# Mutating a minibinder against PTS glucose transporter subunit IIA

Our target was PTS glucose transporter subunit IIA, from Bacillota.

Target sequence: MFFRKKVNELEIFKCAQGDIVPIENVPDSVFADKLLGDGIAINPSDGEIISPIDGQVVMIQDSLHAIGIQSEDGIEILIHVGLDTVELKGEGFVKKVNINDRVNKGQPVVYFDKEMIEEKGYNTITMMIVVNDERISKLEKGDQLDKPLIKVQYK

Starting minibinder: MIELTEKEREILKNPGISYGDAYFMAYLALKKYVKTGNEEFYENYLIALKEAEKRKKEKEEKENQ

This is the structural model for those sequences.
Amino acid sequence: MFFRKKVNELEIFKCAQGDIVPIENVPDSVFADKLLGDGIAINPSDGEIISPIDGQVVMIQDSLHAIGIQSEDGIEILIHVGLDTVELKGEGFVKKVNINDRVNKGQPVVYFDKEMIEEKGYNTITMMIVVNDERISKLEKGDQLDKPLIKVQYK
Amino acid sequence: MIELTEKEREILKNPGISYGDAYFMAYLALKKYVKTGNEEFYENYLIALKEAEKRKKEKEEKENQ
């Protein structure tokens, strides 16, 4: 019996609790048109953002609304909390990790004050984007929050 | 070695907090271009920057009403 050649694959889980939204339905074209990559969104039910993968924190924006987590093989996941929330300049966000930290799937990375941010008029829909990478050969999306939401195959 | 305009160097210092997501996405695309040399990110940067300027103009018009 011959073993198949190992395919490089990354399984990407939820970054938040809530309702899954196709990225194409996010009401902001810079996300809906997949400018930095394909992904999904979640209408969050609470303010906890968790790591969707085992990896390393490679970016935390000063405004704390966006965090980048990179897999062992260099695939980067961008988590972007809300629309135009960069304008909040960190108000309503609490960092739970530091840049270069190793993180496990399910580990809290950012908390945000959902009620306060929405009272200021911001949409808290959260995008989980697989950053464009020439090595990616296939990207598949799931629809069940307790299973992988994105599977990426790469060279 | 990637050579940047003065405007692009300024964008990398100042990620456009005042101009919302389109400017932020332009900043991220430019940052990825610098890191990787992948011209697709530079094209994404130009697209996002154009959108950011459009949104800035629309916001200013709304605030003057």
């Amino acid at each position: 019996m011959f073993f198949r050649k190992k395919v490089n694959e990354l399984e990407i889980f939820k970054c938040a609790q809530g309702d899954i939204v196709p990225i194409e339905n996010v009401p902001d074209s810079v996300f809906a048109d997949k400018l930095l990559g394909d992904g999904i969104a979640i209408n969050p039910s609470d303010g906890e953002i968790i790591s969707p993968i085992d990896g390393q924190v490679v970016m935390i924006q000063d405004s704390l609304h966006a965090i980048g987590i990179q897999s062992e093989d260099g695939i980067e996941i961008l988590i972007h909390v809300g629309l135009d929330t960069v304008e909040l300049k960190g108000e309503g966000f609490v960092k739970k990790v530091n840049i270069n930290d190793r993180v496990n799937k399910g580990q809290p990375v950012v908390y945000f004050d959902k009620e306060m941010i929405e009272e200021k008029g911001y949409n808290t829909i959260t995008m989980m984007i697989v950053v464009n990478d020439e090595r990616i050969s296939k990207l598949e999306k799931g629809d069940q929050l307790d299973k992988p939401l994105i599977k990426v195959q790469y060279k | 070695m990637i050579e940047l305009t003065e405007k692009e160097r300024e964008i990398l210092k100042n990620p456009g907090i005042s101009y919302g997501d389109a400017y932020f996405m332009a900043y991220l695309a430019l940052k990825k271009y610098v890191k990787t040399g992948n011209e697709e990110f530079y094209e994404n940067y130009l697209i996002a920057l154009k959108e950011a300027e459009k949104r800035k103009k629309e916001k200013e018009e709304k605030e003057n009403q």

Every structure and outcome here was computed, so these are a model's predictions of binding, not measurements.

## 1. Phe24Gln

We began in the binder's second helix, where Phe24 rested against the target's Gln61, His65, Ala66, His80 and Val86. With glutamine there, the variant scored far below the starting design, our current lead. No reliable complex emerged, probably because a flexible, polar chain could not replace the ring's broad packing surface.

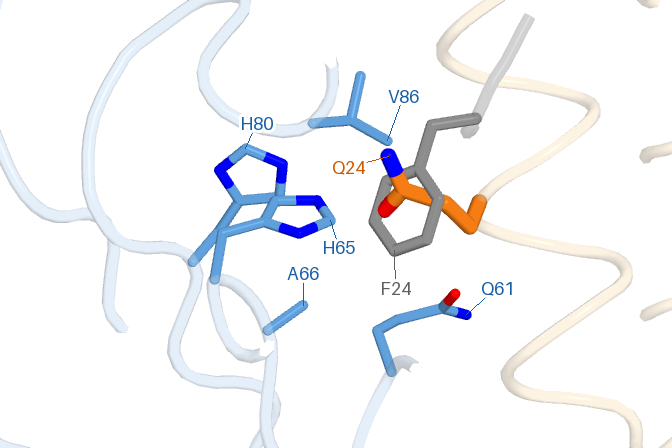
Phe24Gln near the target's Gln61, His65 and His80, with the old side chain gray, the new one orange and target residues blue. Each close-up shows one of several predicted models, with close polar atoms joined by dashes; some don't hold up in repeat predictions, and the text doesn't count them.

## 2. Arg55Glu

In the binder's third helix, Arg55 formed a salt bridge with the target's Asp28 and a hydrogen bond with its Ser29. The calculation strongly disfavored glutamate and left the binder's placement uncertain. Reversing the charge presumably turned attraction to Asp28 into repulsion.

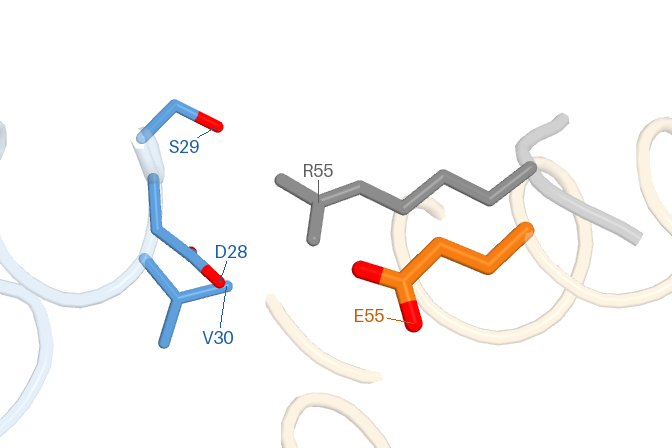
Arg55Glu with the target's Asp28, Ser29 and Val30.

## 3. Ala22Leu

Ala22, in the binder's second helix, only grazed the target's Val30. Leucine scored far below the current lead, with no dependable binding mode. There may have been room here only for something small.

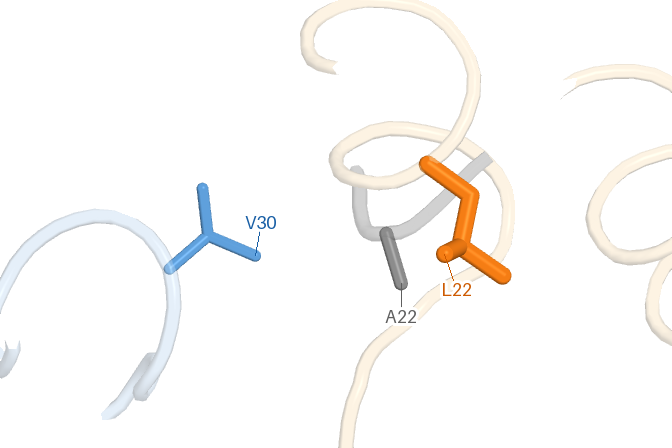
Ala22Leu beside the target's Val30.

## 4. Arg55Asn

Next, a neutral asparagine replaced the arginine that engaged the target's Asp28 and Ser29. This was heavily disfavored, and the model could not settle on a complex. So avoiding repulsion was not enough: the position seemed to need arginine's positive charge, its reach, or both.

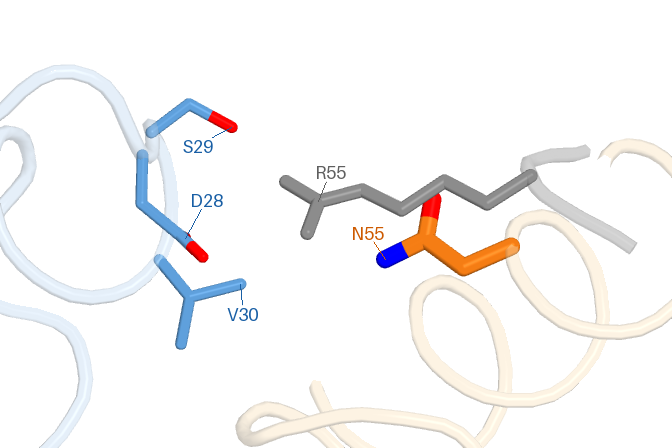
Arg55Asn with the target's Asp28, Ser29 and Val30.

## 5. Asp21Gln

Asp21, in the binder's second helix, hydrogen-bonded to the target's His80, made backbone hydrogen bonds with Asp84, and packed against Phe31, Leu83 and Asp84. It also sat near the like charges of the target's Asp28 and Asp84.

Glutamine scored far below the current lead and gave no trustworthy pose. The short carboxylate's hydrogen bonding apparently mattered more than any repulsion.

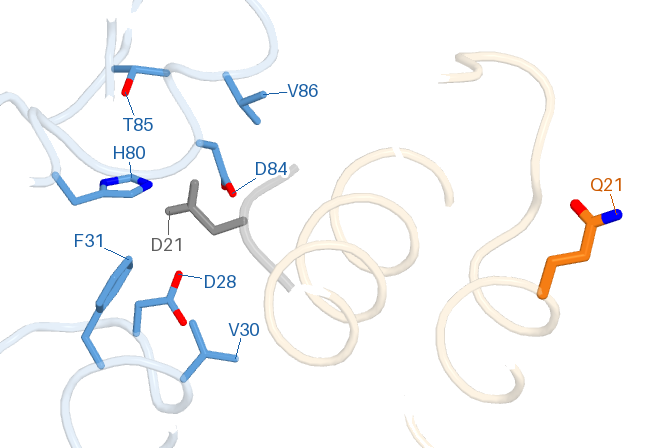
Asp21Gln, overlaid on the earlier pose, near the target's Phe31, His80 and Asp84.

## 6. Asp21Tyr and Asn44Trp

Here two aromatics came in together. One replaced Asp21, the partner of the target's His80. The other replaced Asn44 in the third helix, which touched the target's Leu35 and hydrogen-bonded to its backbone.

The pair was strongly disfavored, leaving no credible complex. Either bulky ring could have disrupted a close polar fit.

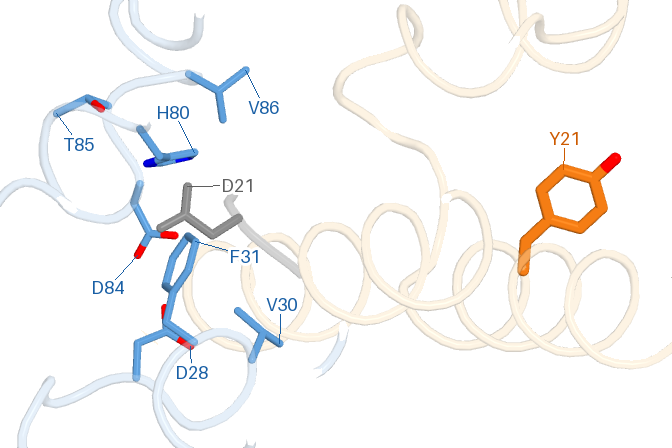
Asp21Tyr, overlaid on the earlier pose, near the target's Phe31, His80 and Asp84.

## 7. Leu28Glu

The binder's Leu28, in the second helix, packed against the target's Leu36 and Leu78. Glutamate scored far below the current lead, and its contacts could not be reliably assigned. Placing a charge against two leucines was probably costly.

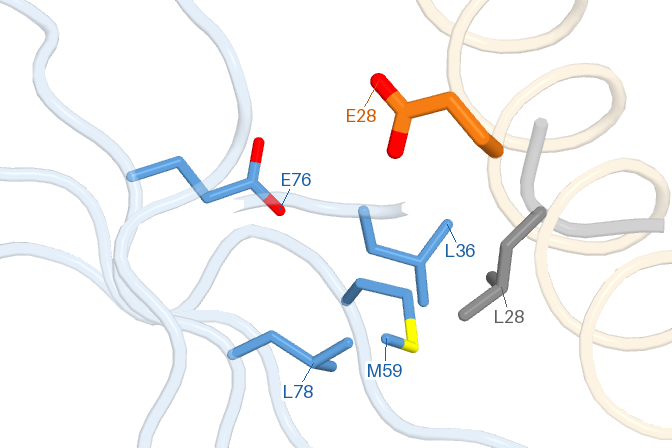
Leu28Glu with the target's Leu36, Glu76 and Leu78.

## 8. Tyr23Phe and Leu46Tyr

Neither Tyr23 in the binder's second helix nor Leu46 in its third touched the target consistently. Changing both was heavily disfavored, and the predicted complex became uncertain. The contacts did not explain this, though an effect on the binder's own fold was possible.

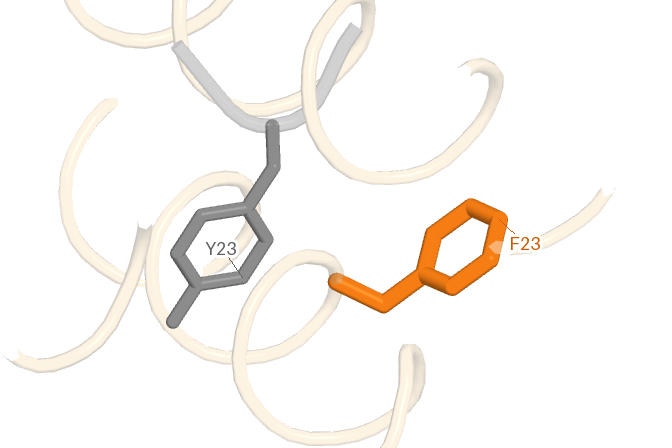
Tyr23Phe, overlaid on the earlier pose, with no target residue close enough to draw.

## 9. Phe41Tyr

Phe41, in the binder's third helix, lay against the target's Leu36, Val131 and Asn132. Adding just a hydroxyl left the variant scoring far below the current lead, without a convincing pose. The site may have had neither room nor a partner for that polar group.

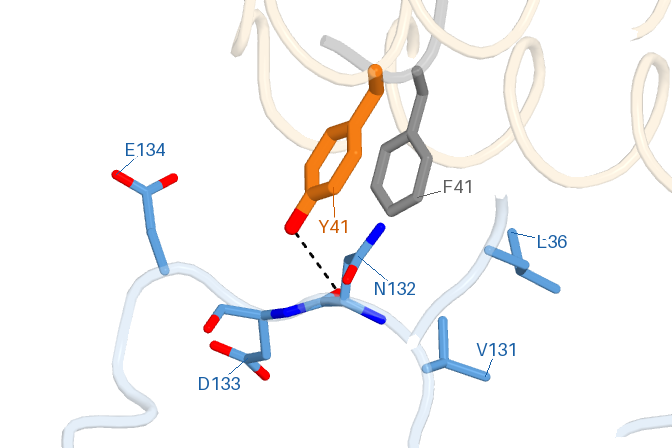
Phe41Tyr with the target's Leu36, Val131 and Asn132.

## 10. Asp21Tyr

Now tyrosine alone replaced the aspartate bonded to the target's His80 and Asp84. The calculation disfavored it sharply and found no reliable arrangement. This mutation was therefore enough to account for the sixth variant's result, plausibly through crowding and lost hydrogen bonds.

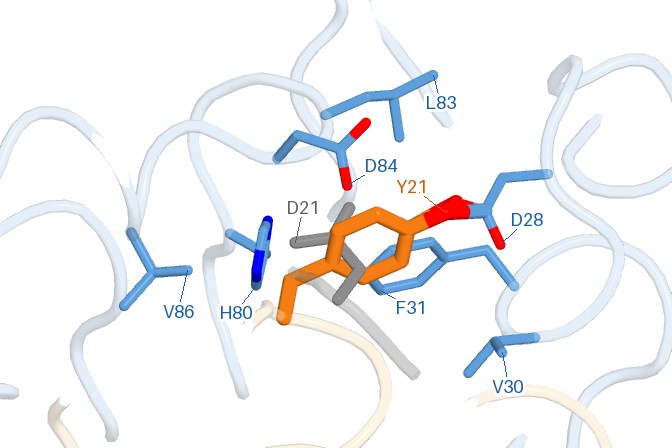
Asp21Tyr with the target's Phe31, His80 and Asp84.

## 11. Glu51Val

Glu51, in the binder's third helix, just brushed the target's Ser29 and Val30. Valine scored far below the current lead, with the binding mode unresolved. Such faint contacts explained little, but valine's branching may have suited the helix poorly.

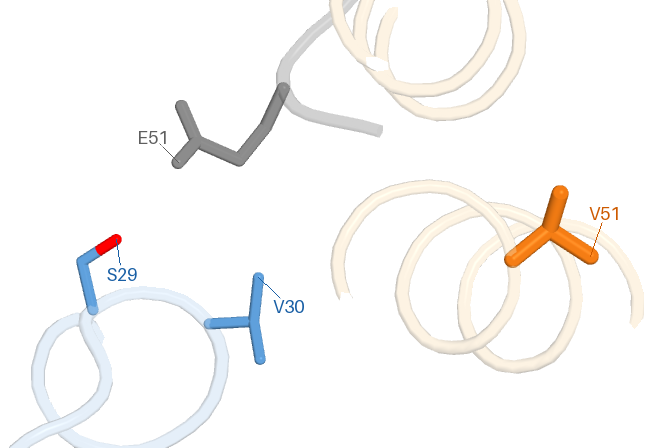
Glu51Val, overlaid on the earlier pose, near the target's Ser29 and Val30.

## 12. Asp21Ala and Arg55Phe

This variant changed both the binder's aspartate facing target His80 and its arginine paired with target Asp28. It was strongly disfavored and yielded no dependable complex. Neither replacement side chain could hydrogen-bond, a likely cause, though their shares could not be separated.

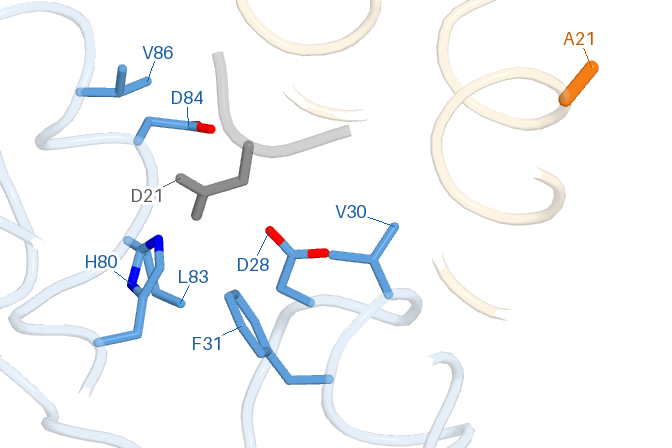
Asp21Ala, overlaid on the earlier pose, near the target's Phe31, His80 and Asp84.

## 13. Ile17Ser and Asp21Leu

Ile17, in a binder loop, leaned on the target's Val86, while Asp21 bonded to its His80 and Asp84. With serine and leucine in their places, the variant scored far below the current lead and had no secure placement. Losing Asp21 fitted the earlier pattern, but serine's own effect remained unknown.

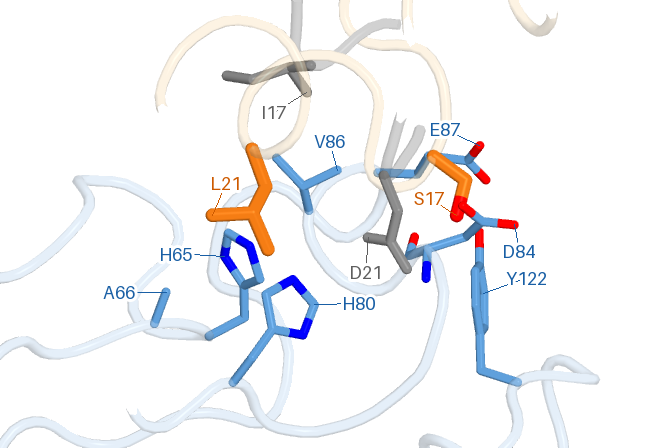
Ile17Ser and Asp21Leu, overlaid on the earlier pose, near the target's His80, Asp84 and Val86.

## 14. Phe41Glu

We returned to the binder's ring against target Leu36, Val131 and Asn132. Glutamate was heavily disfavored, and no clear complex formed in the model. Taken with the tyrosine result, this suggested that the site preferred a wholly nonpolar side chain.

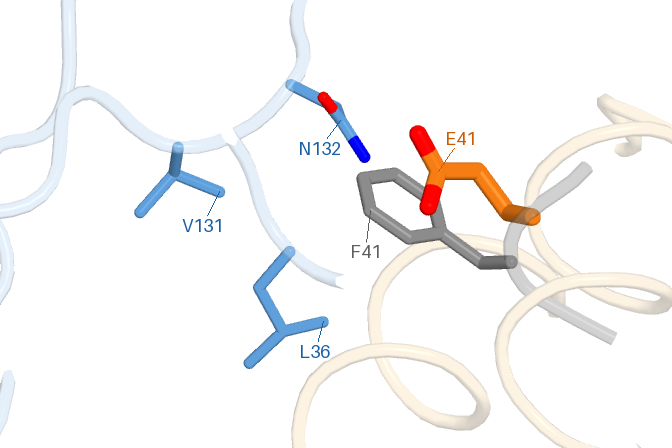
Phe41Glu with the target's Leu36, Val131 and Asn132.

## 15. Phe24Tyr and Lys32Arg

Both mutations were conservative, and both lay in the binder's second helix. Phe24 packed around the target's His65 and His80, and Lys32 formed a salt bridge with its Glu76.

Together they scored far below the current lead, with no reliable pose. Either the added hydroxyl or the larger charged group might have fitted badly.

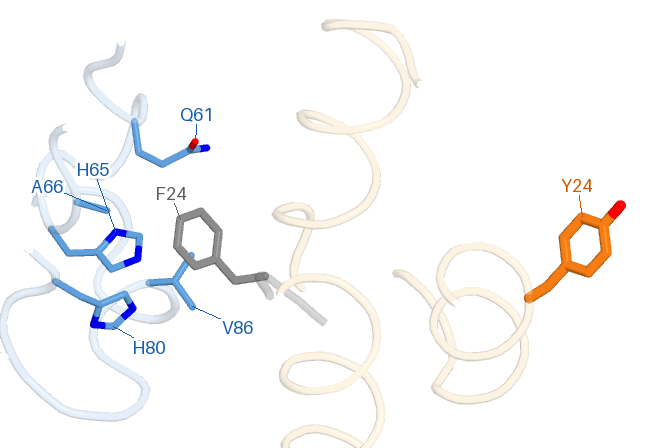
Phe24Tyr, overlaid on the earlier pose, near the target's Gln61, His65 and His80.

## 16. Glu51Asp

This mutation shortened the binder glutamate that skimmed the target's Ser29 and Val30, keeping its charge. The calculation strongly disfavored it and left the interface uncertain. Charge alone was evidently insufficient. Aspartate, like valine, forms helices less readily than glutamate, which might explain both results.

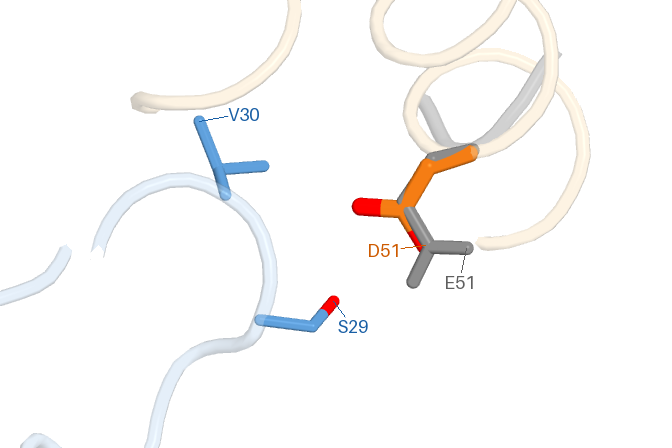
Glu51Asp beside the target's Ser29 and Val30.

## 17. Ile17Gln

Glutamine replaced the binder's loop isoleucine that rested on the target's Val86. This variant scored above the current lead and took its place. Gln17 still packed against Val86, so the contacts did not explain the gain. Perhaps a polar tip suited a spot near the target's charged Glu87 and Lys89.

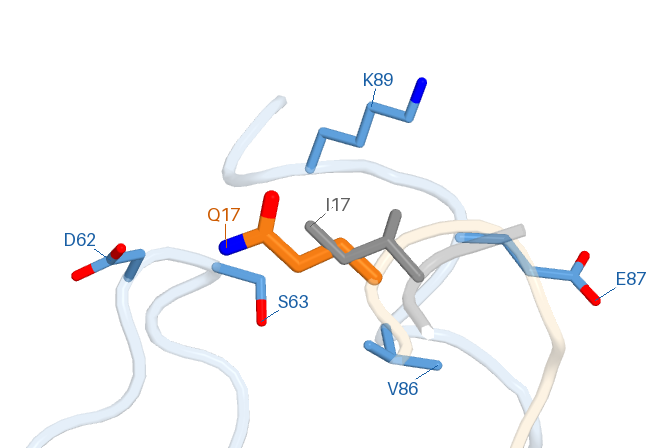
Ile17Gln with the target's Val86, Glu87 and Lys89.

## 18. Asn44Phe

With Gln17 carried forward, phenylalanine replaced the binder asparagine that hydrogen-bonded to the backbone of target Leu35. The variant scored far below the current lead and lacked a credible pose. Like the earlier tryptophan, this ring was probably too bulky and could not reproduce the amide's bond.

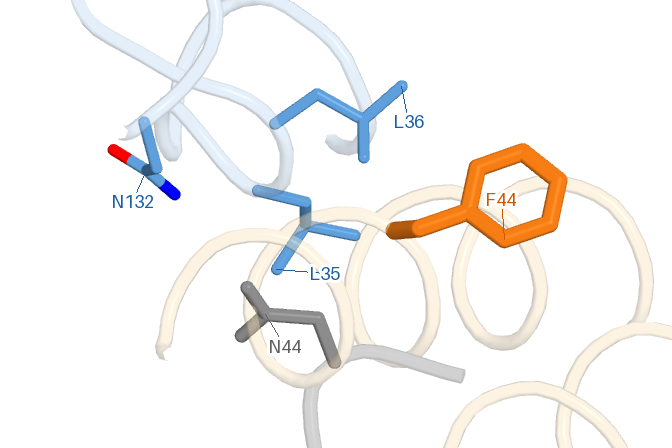
Asn44Phe, overlaid on the earlier pose, near the target's Leu35, Leu36 and Asn132.

## 19. Ala29Leu and Asn64Lys

The binder's Ala29, in the second helix, made only glancing contact with the target's Leu36. Asn64, at the end of the third helix, had no lasting target contact. The calculation strongly favored the pair, which became the current lead.

Leu29 packed against the target's Leu35 and Leu36, while Lys64 gained no consistent partner. The binder's Met25 now also reached Leu35, and its Leu28 lost contact with Leu36. Fuller hydrophobic packing was the likeliest explanation, although neither mutation was tested alone.

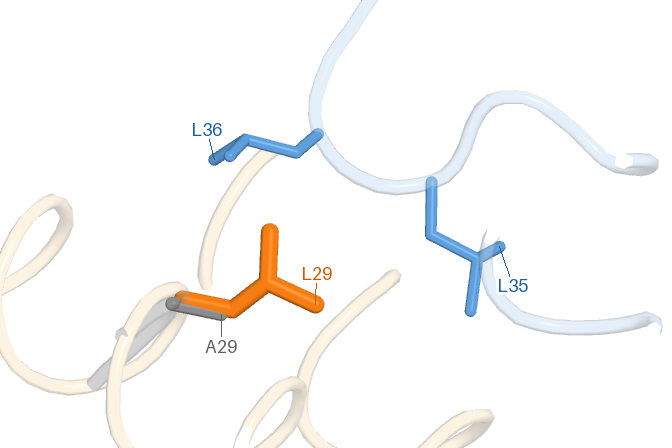
Ala29Leu with the target's Leu35 and Leu36.

## What the predictions favored

The best design overall carried Ile17Gln, Ala29Leu and Asn64Lys. It scored far above the start, with a confidently predicted interface.

Final sequence: MIELTEKEREILKNPGQSYGDAYFMAYLLLKKYVKTGNEEFYENYLIALKEAEKRKKEKEEKEKQ

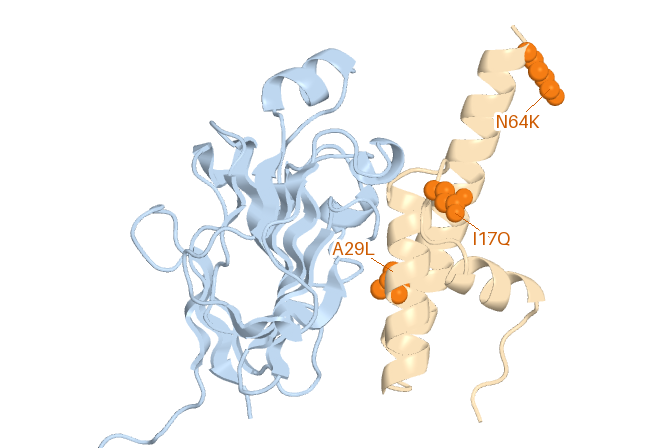
The final complex, with the target pale blue, the binder pale orange and side chains that differ from the start as orange spheres.

So what did this target want? The predictions favored nonpolar packing in three places: binder Phe24 against target His65 and His80, Phe41 against Val131 and Asn132, and Met25, Leu29 and Ile47 around the loop holding Leu35 and Leu36.

They also favored specific polar partners: a short aspartate at binder position 21 for target His80 and Asp84, a long, positive arginine at 55 for Asp28 and Ser29, and a small amide at 44 for the Leu35 backbone. Binder Lys32 and Asn38 kept their bonds to target Glu76 and Glu134, though neither was tested alone. Glutamine was preferred to isoleucine at binder position 17.

What the predictions argued against was replacing Asp21 or Arg55, adding polarity at binder positions 24, 28 or 41, adding bulk at 22 or 44, and trading Glu51 for a shorter side chain.